# Editing a minibinder against a peptidoglycan binding-like domain

The starting design was a 63-residue minibinder that laid two helices across a helix and neighboring loops of its target, a peptidoglycan binding-like domain-containing protein. All structures were computed and all binding outcomes inferred from them, with nothing measured.

Target sequence: MFSRPVFKRAALLTSSAAVALVGLAGTATAATSAPYLAYGSQGDGVRCVQAAVNWSHVAPTRLEEDGIWGDRTQSGVVTFQTAKLGGAQADGVVGPDTGDKMLAVLGQNPAMYEFCYDVLPSHY

Starting binder: SSMSVEEKIAALEKISKIMAEEFAKMLEKILKNPDGDDEDDEKEIAEFLYNFKNAVLDVLLAQ

Here is the predicted structure of the unmutated complex.
Amino acid sequence: MFSRPVFKRAALLTSSAAVALVGLAGTATAATSAPYLAYGSQGDGVRCVQAAVNWSHVAPTRLEEDGIWGDRTQSGVVTFQTAKLGGAQADGVVGPDTGDKMLAVLGQNPAMYEFCYDVLPSHY
Amino acid sequence: SSMSVEEKIAALEKISKIMAEEFAKMLEKILKNPDGDDEDDEKEIAEFLYNFKNAVLDVLLAQ
Repeated sequence: MFSRPVFKRAALLTSSAAVALVGLAGTATAATSAPYLAYGSQGDGVRCVQAAVNWSHVAPTRLEEDGIWGDRTQSGVVTFQTAKLGGAQADGVVGPDTGDKMLAVLGQNPAMYEFCYDVLPSHY
Repeated sequence: SSMSVEEKIAALEKISKIMAEEFAKMLEKILKNPDGDDEDDEKEIAEFLYNFKNAVLDVLLAQ
């Protein structure tokens, strides 16, 4: 008998910041839900954040779309939020309000929108 | 939903602070690489100014 039932769940607890509503027990990654994204996040959600910031043409520098949320991505997101949502909502966290604005920008390319819709939080 | 004048001023102050900090880093990078391509550096600065303008306009024209 082995104590590995969680390991064998196959889903491997893929949900992550969707759990932000409950305290994000989330194990991020290939979740079908769209977790909140923030400093230190990695993966396709972050690539979508970086693309949206770049395509908006409001950030101080072009971000590498490398899926790694570091200092430049942080500054870009806060600038994006300040310009699109206002300073009070510029918390450096991509939740549904920010995600809505990012998907609106990414909608310039339907394939990119479809891909990012699955990995960005939004009200859509 | 629309920003008040005070909220617009606060947003512009925040954008300006971020832009100044990032511009200083950009200049440090350019000066640290004296063999860099001048045309690439000029394009980077031009893009910075264009994006700064866009951010300011987005705030000023916010509904």

On the binder's first helix, K14, I15 and I18 lay along target V78, T82 and A83, while M19 and E22 met target P60. On the second, F48, Y50, N51, N54 and A55 lined the target's H57–P60 loop, and D58 paired with target K84.

Each mutant was made from, and compared with, the best design at that point, called the parent sequence. Residues are the binder's unless identified as the target's.

## I18→N and A55→S

I18→N with A55→S was predicted to be very unfavorable to binding. I18 had rested against target V78 and A55 against target V58, but the mutant could not be placed reliably. Both edits put polar groups at nonpolar contacts, where shedding water may have been too costly.

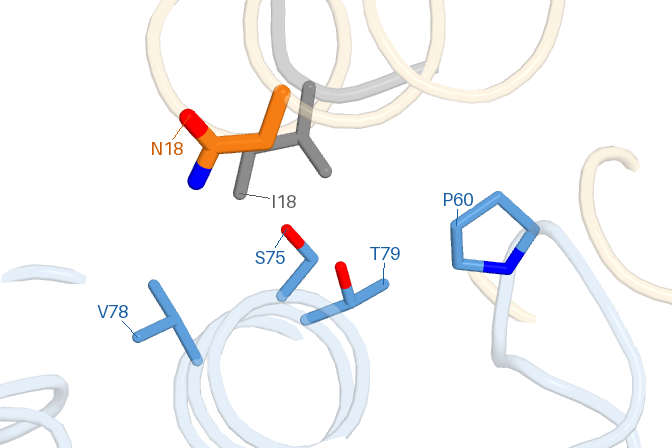
I18→N near target P60, V78 and T79, with the old side chain gray, the new one orange and target residues blue. Dashes in these pictures mark polar contacts in a single prediction; a bond that most other predictions lack is treated as absent in the text.

## K14→V and N51→F

With K14→V and N51→F, the predicted interface was far worse, and no dependable pose emerged. K14 had touched target T82 and hydrogen-bonded to the backbone of target A90. N51 had fitted against target H57 and V58 while bonding to the backbone of target A59. Neither new side chain can form those bonds, a plausible reason for the loss.

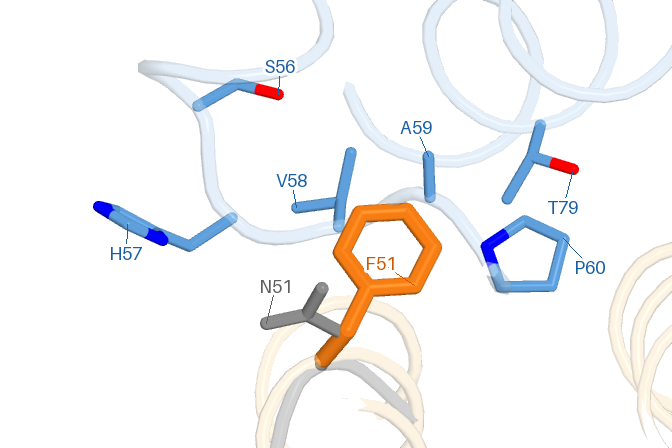
N51→F beside target H57, V58 and A59.

## I18→R and F48→Y

I18→R with F48→Y seemed to diminish predicted affinity sharply, leaving the binder's position uncertain. Arginine brought a charge to the nonpolar contact with target V78, and tyrosine added a hydroxyl to the ring lying on target P60. Either could have been hard to bury.

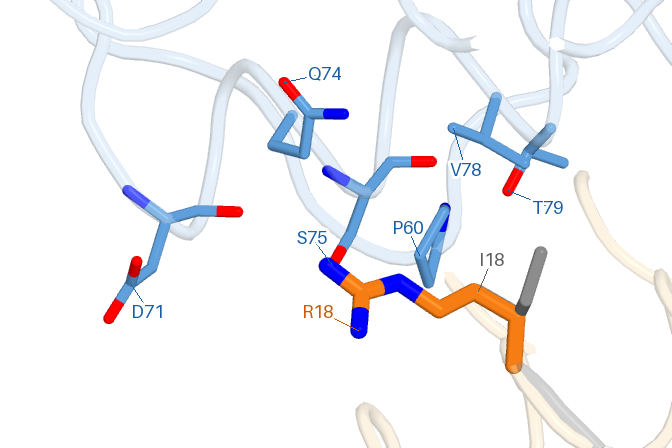
I18→R near target S75, V78 and T79.

## E22→K and A55→V

Binding was modelled for E22→K with A55→V, which hurt it badly. E22 had leaned on target P60 and hydrogen-bonded to target S75, while A55 sat against target V58. The mutant had no trustworthy pose, though reversing a charge or crowding a snug contact might account for the drop.

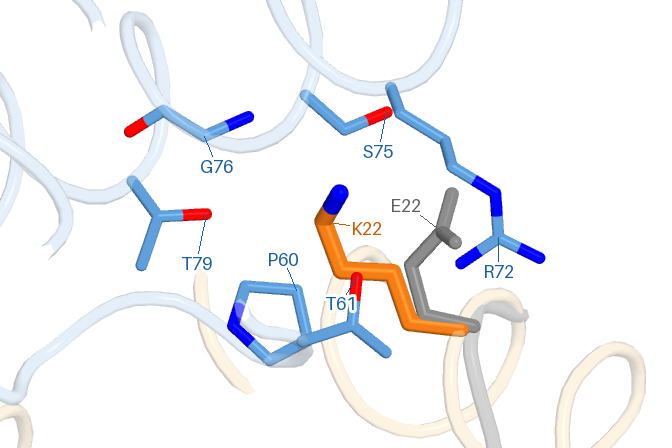
E22→K near target P60, R72 and S75.

## M26→I and F48→H

The binder carrying M26→I and F48→H fell far below the parent sequence in predicted binding and found no settled placement. M26 had only grazed target P60 and T61, whereas F48 lay against that proline. A smaller, more polar histidine may cover it poorly, although the edits were not separated.

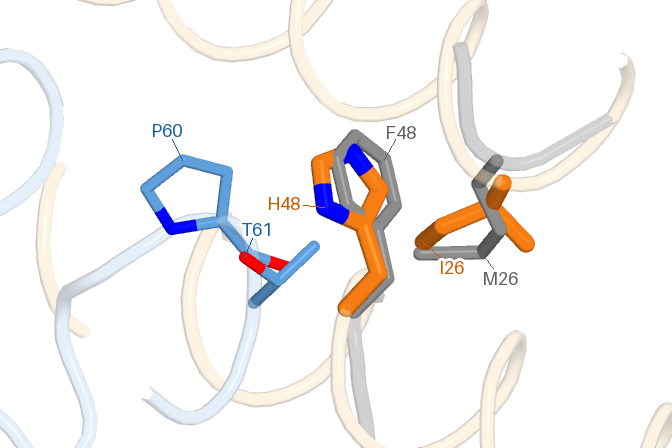
F48→H and M26→I with target P60 and T61.

## A11→S and V56→T

In the model, A11→S with V56→T proved favorable to binding. A11 had only skimmed target T82 and G87, but serine's hydroxyl hydrogen-bonded to that glycine's backbone, and binder M3 gained a contact with target G86. Position 56 made no lasting target contact before or after. The new bond may have steadied this end of the binder, though serine was not tested alone. Both edits entered the parent sequence.

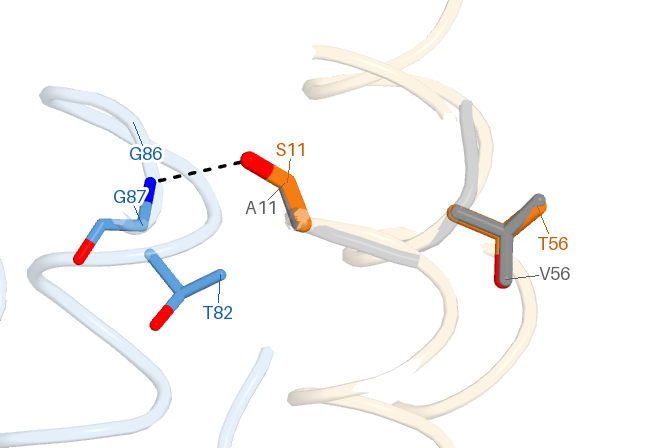
A11→S and V56→T with target T82, G86 and G87.

## K14→R and D58→N

The computed interface for K14→R with D58→N was much poorer, and its geometry unresolved. In the updated parent sequence, K14 touched target T82 and bonded to the backbone of target G87, while D58 formed a salt bridge with target K84. Neutral asparagine gives up that charge pairing, and arginine's broader tip may also have mattered.

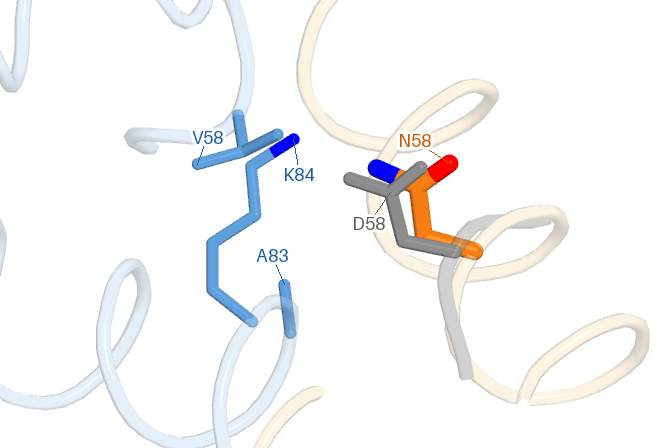
D58→N near target A83 and K84.

## I15→W and M19→Q

I15→W with M19→Q greatly lowered expected affinity, yielding no credible pose. I15 had nestled against target T82 and A83, and M19 against target P60. Tryptophan may have been too large for the first site, or glutamine too polar for the second.

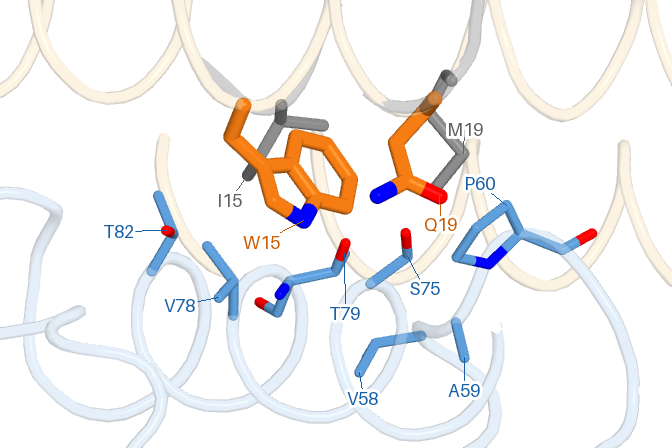
I15→W and M19→Q with target P60, T79 and T82.

## M19→F and D58→E

When modelled, M19→F with D58→E helped binding. Methionine had touched only target P60, whereas phenylalanine also reached target A59 and T79, suggesting that a flat ring filled the space more fully. E58 kept the contacts with target A83 and K84, salt bridge included. Elsewhere, I18 picked up target P60 and K14 lost its bond to target G87. The gain belonged to the pair, and both edits were carried forward.

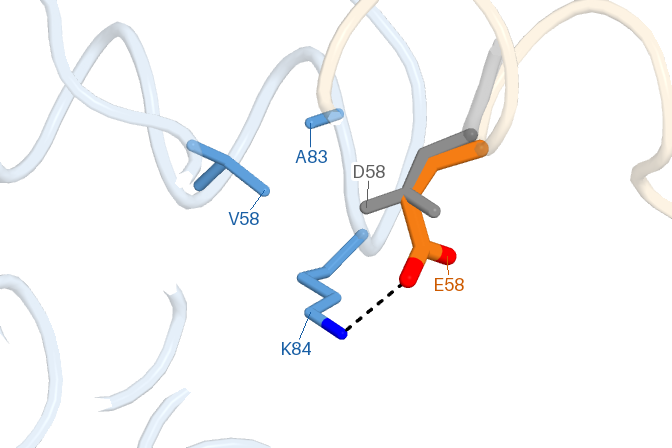
D58→E near target A83 and K84.

## I18→Q and F19→M

The mutant with I18→Q and F19→M was predicted to bind far less well than the parent sequence, in no well-defined position. It gave up the ring spanning target A59, P60 and T79 and made I18's contact with that proline polar. Methionine had served at 19 earlier, which casts suspicion on glutamine without isolating it.

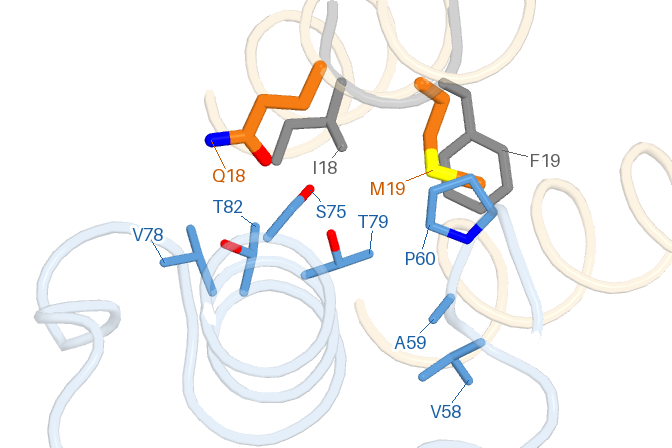
F19→M and I18→Q with target A59, P60 and T79.

## F19→Y and E47→Q

F19→Y with E47→Q appeared inconsequential for predicted binding. Tyrosine stayed on target P60 and traded the contacts with target A59 and T79 for a hydrogen bond to the backbone of target V58. E47 had formed a salt bridge with target R62, whereas Q47 merely brushed target H57. Gains and losses may have cancelled, and neither edit was kept.

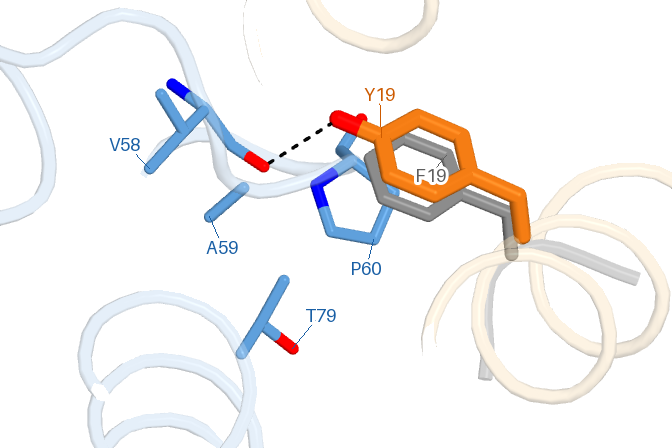
F19→Y beside target V58, A59, P60 and T79.

## I18→T and F19→V

For I18→T with F19→V, the modelled interface was far worse, and the binder's placement doubtful. Both original residues had covered target P60, with F19 extending to target A59 and T79. Two smaller side chains, one polar, probably left this patch underfilled.

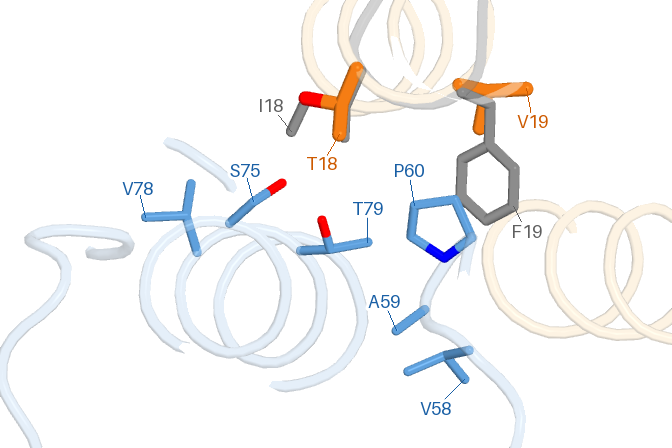
I18→T and F19→V with target A59, P60 and T79.

## M26→V and V59→Y

M26→V with V59→Y seemed to cut computed affinity steeply, and no reliable complex resulted. M26 had no persistent target contact and V59 only grazed target T82 and A83, so lost contacts explain little. Tyrosine's bulk or valine's weaker preference for helices might have contributed.

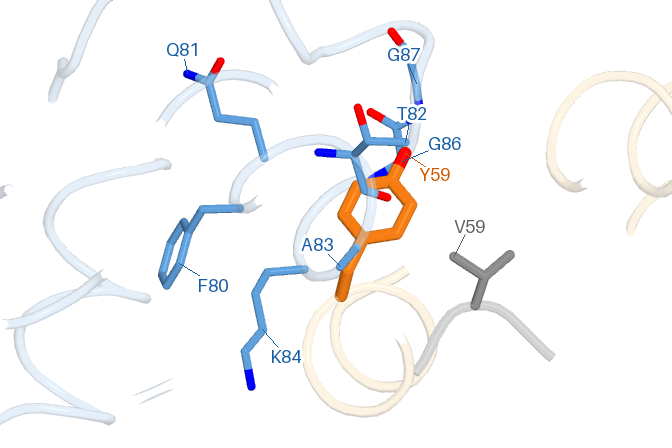
V59→Y near target T82, A83 and K84.

## S11→L and N54→T

Binding was computed for S11→L with N54→T, which harmed it greatly. S11 and N54 had hydrogen-bonded to the target backbone at G87 and H57, respectively. Their replacements simply rested against target G86 and H57, and binder M3 lost its contact with target G86. Packing apparently could not substitute for the two bonds.

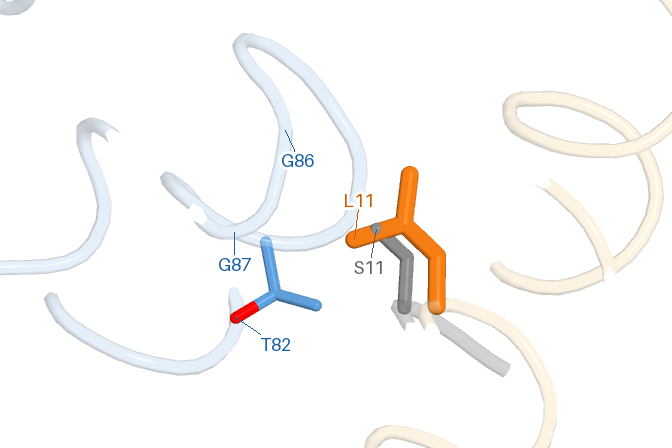
S11→L near target T82, G86 and G87.

## M3→F and S11→T

Carrying M3→F and S11→T, the binder roughly matched the parent sequence in predicted binding. Threonine, which also has a hydroxyl, preserved the bond to target G87 and added contact with target T82. Phenylalanine gave up methionine's contact with target G86 and scarcely reached target L85, perhaps offsetting that addition. The parent sequence was retained.

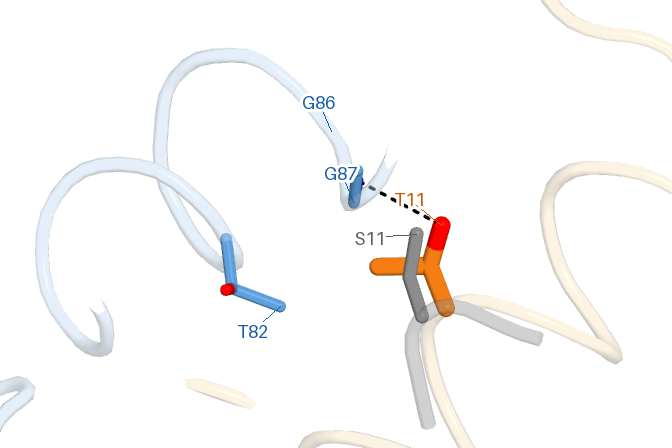
S11→T near target T82, G86 and G87.

## F19→W and N54→I

F19→W with N54→I looked strongly unfavorable to modelled binding, with no convincing pose. Tryptophan may have overfilled the space by target A59, P60 and T79 that accepted phenylalanine and tyrosine. Isoleucine's side chain also cannot make N54's bond to the backbone of target H57.

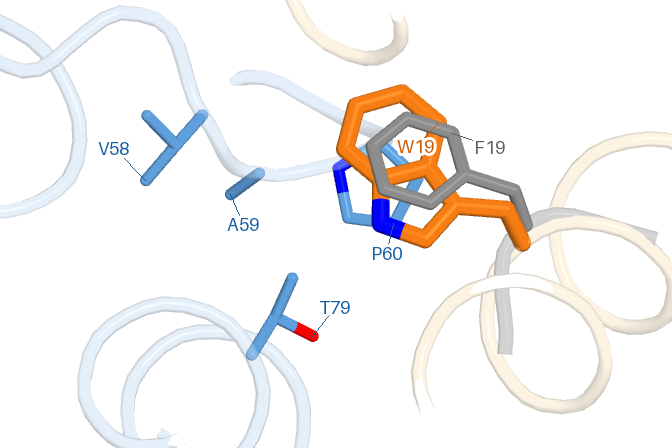
F19→W beside target A59, P60 and T79.

## N51→L and E58→L

The predicted interface with N51→L and E58→L was far inferior, and its arrangement unclear. Leucine can supply neither N51's hydrogen bond to the backbone of target A59 nor E58's salt bridge with target K84. Extra nonpolar surface was apparently a poor exchange.

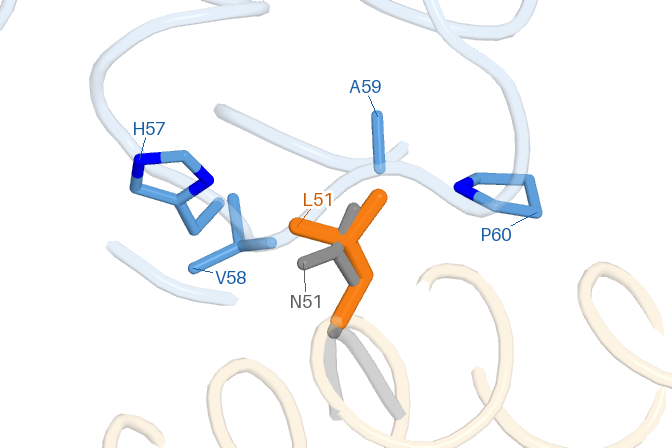
N51→L beside target H57, V58 and A59.

## K14→R and V59→N

K14→R with V59→N seemed to reduce predicted affinity severely. Arginine kept lysine's contact with target T82 and bonded to the backbone of target G87. Position 59, previously a glancing contact, formed a backbone-to-backbone hydrogen bond with target A83. These added bonds do not explain the loss, but the binder also shifted, possibly worsening its overall fit.

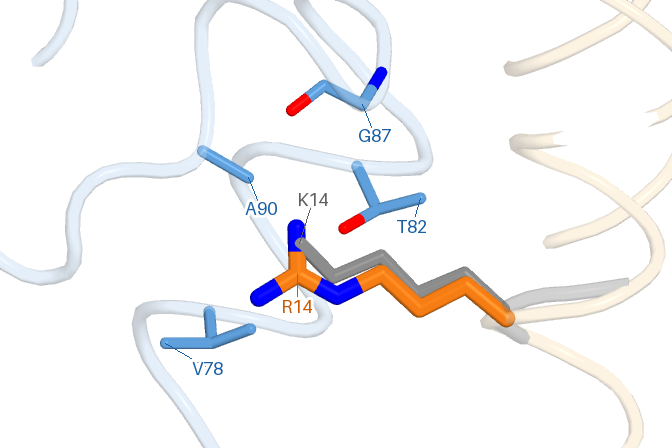
K14→R near target T82, G87 and A90.

## M3→W and I18→L

Modelled together, M3→W and I18→L improved binding. From its loop, tryptophan spread across target K84, L85 and G86, where methionine had reached only the glycine. Position 18 stayed hydrophobic but switched from target P60 to target T79, and E22 gained contact with target T61. Broader coverage, a better fit at 18, or both may have helped. Both edits were kept.

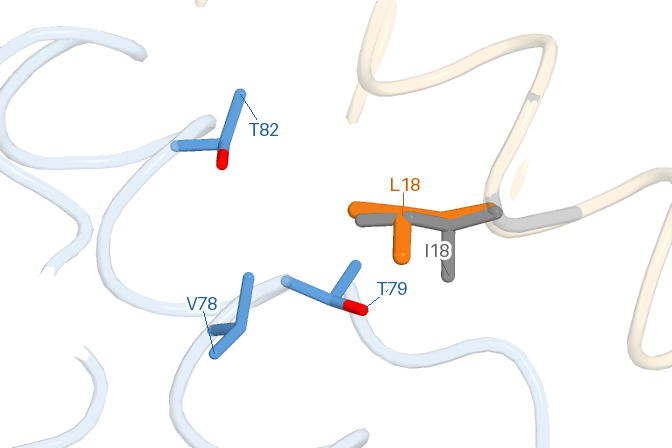
I18→L near target V78, T79 and T82.

## The final design

The best design combined M3→W, A11→S, I18→L, M19→F, V56→T and D58→E. It had a confidently modelled interface and was predicted to bind far better than the start.

Final binder: SSWSVEEKIASLEKISKLFAEEFAKMLEKILKNPDGDDEDDEKEIAEFLYNFKNATLEVLLAQ

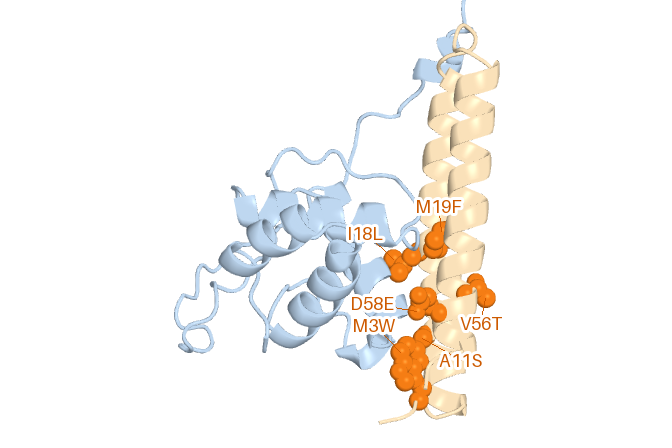
The final complex, with the target pale blue, the binder pale orange and side chains that differ from the start as orange spheres.

## What the target wants

Because edits came in pairs, preferences at single positions are inferences. The predictions favored a hydrophobic center: I15 against target T82 and A83, leucine or isoleucine at 18, phenylalanine or tyrosine at 19 joining F48 on target P60, and a small A55 against target V58. At the edge, they favored tryptophan at 3 over target K84–G86.

Around that center, they favored well-placed polar groups: serine or threonine at 11 for the backbone of target G87, asparagines at 51 and 54 for the backbones of target A59 and H57, and an acidic residue at 58 for target K84. K14, E22 and Y50 remained against target T82, P60 and H57, respectively.

The predictions disfavored mutants with polar residues at 18, tryptophan at 15 or 19, arginine at 14 or lysine at 22, as well as those that gave up the hydrogen bonds at 11, 51 or 54 or the charge at 58.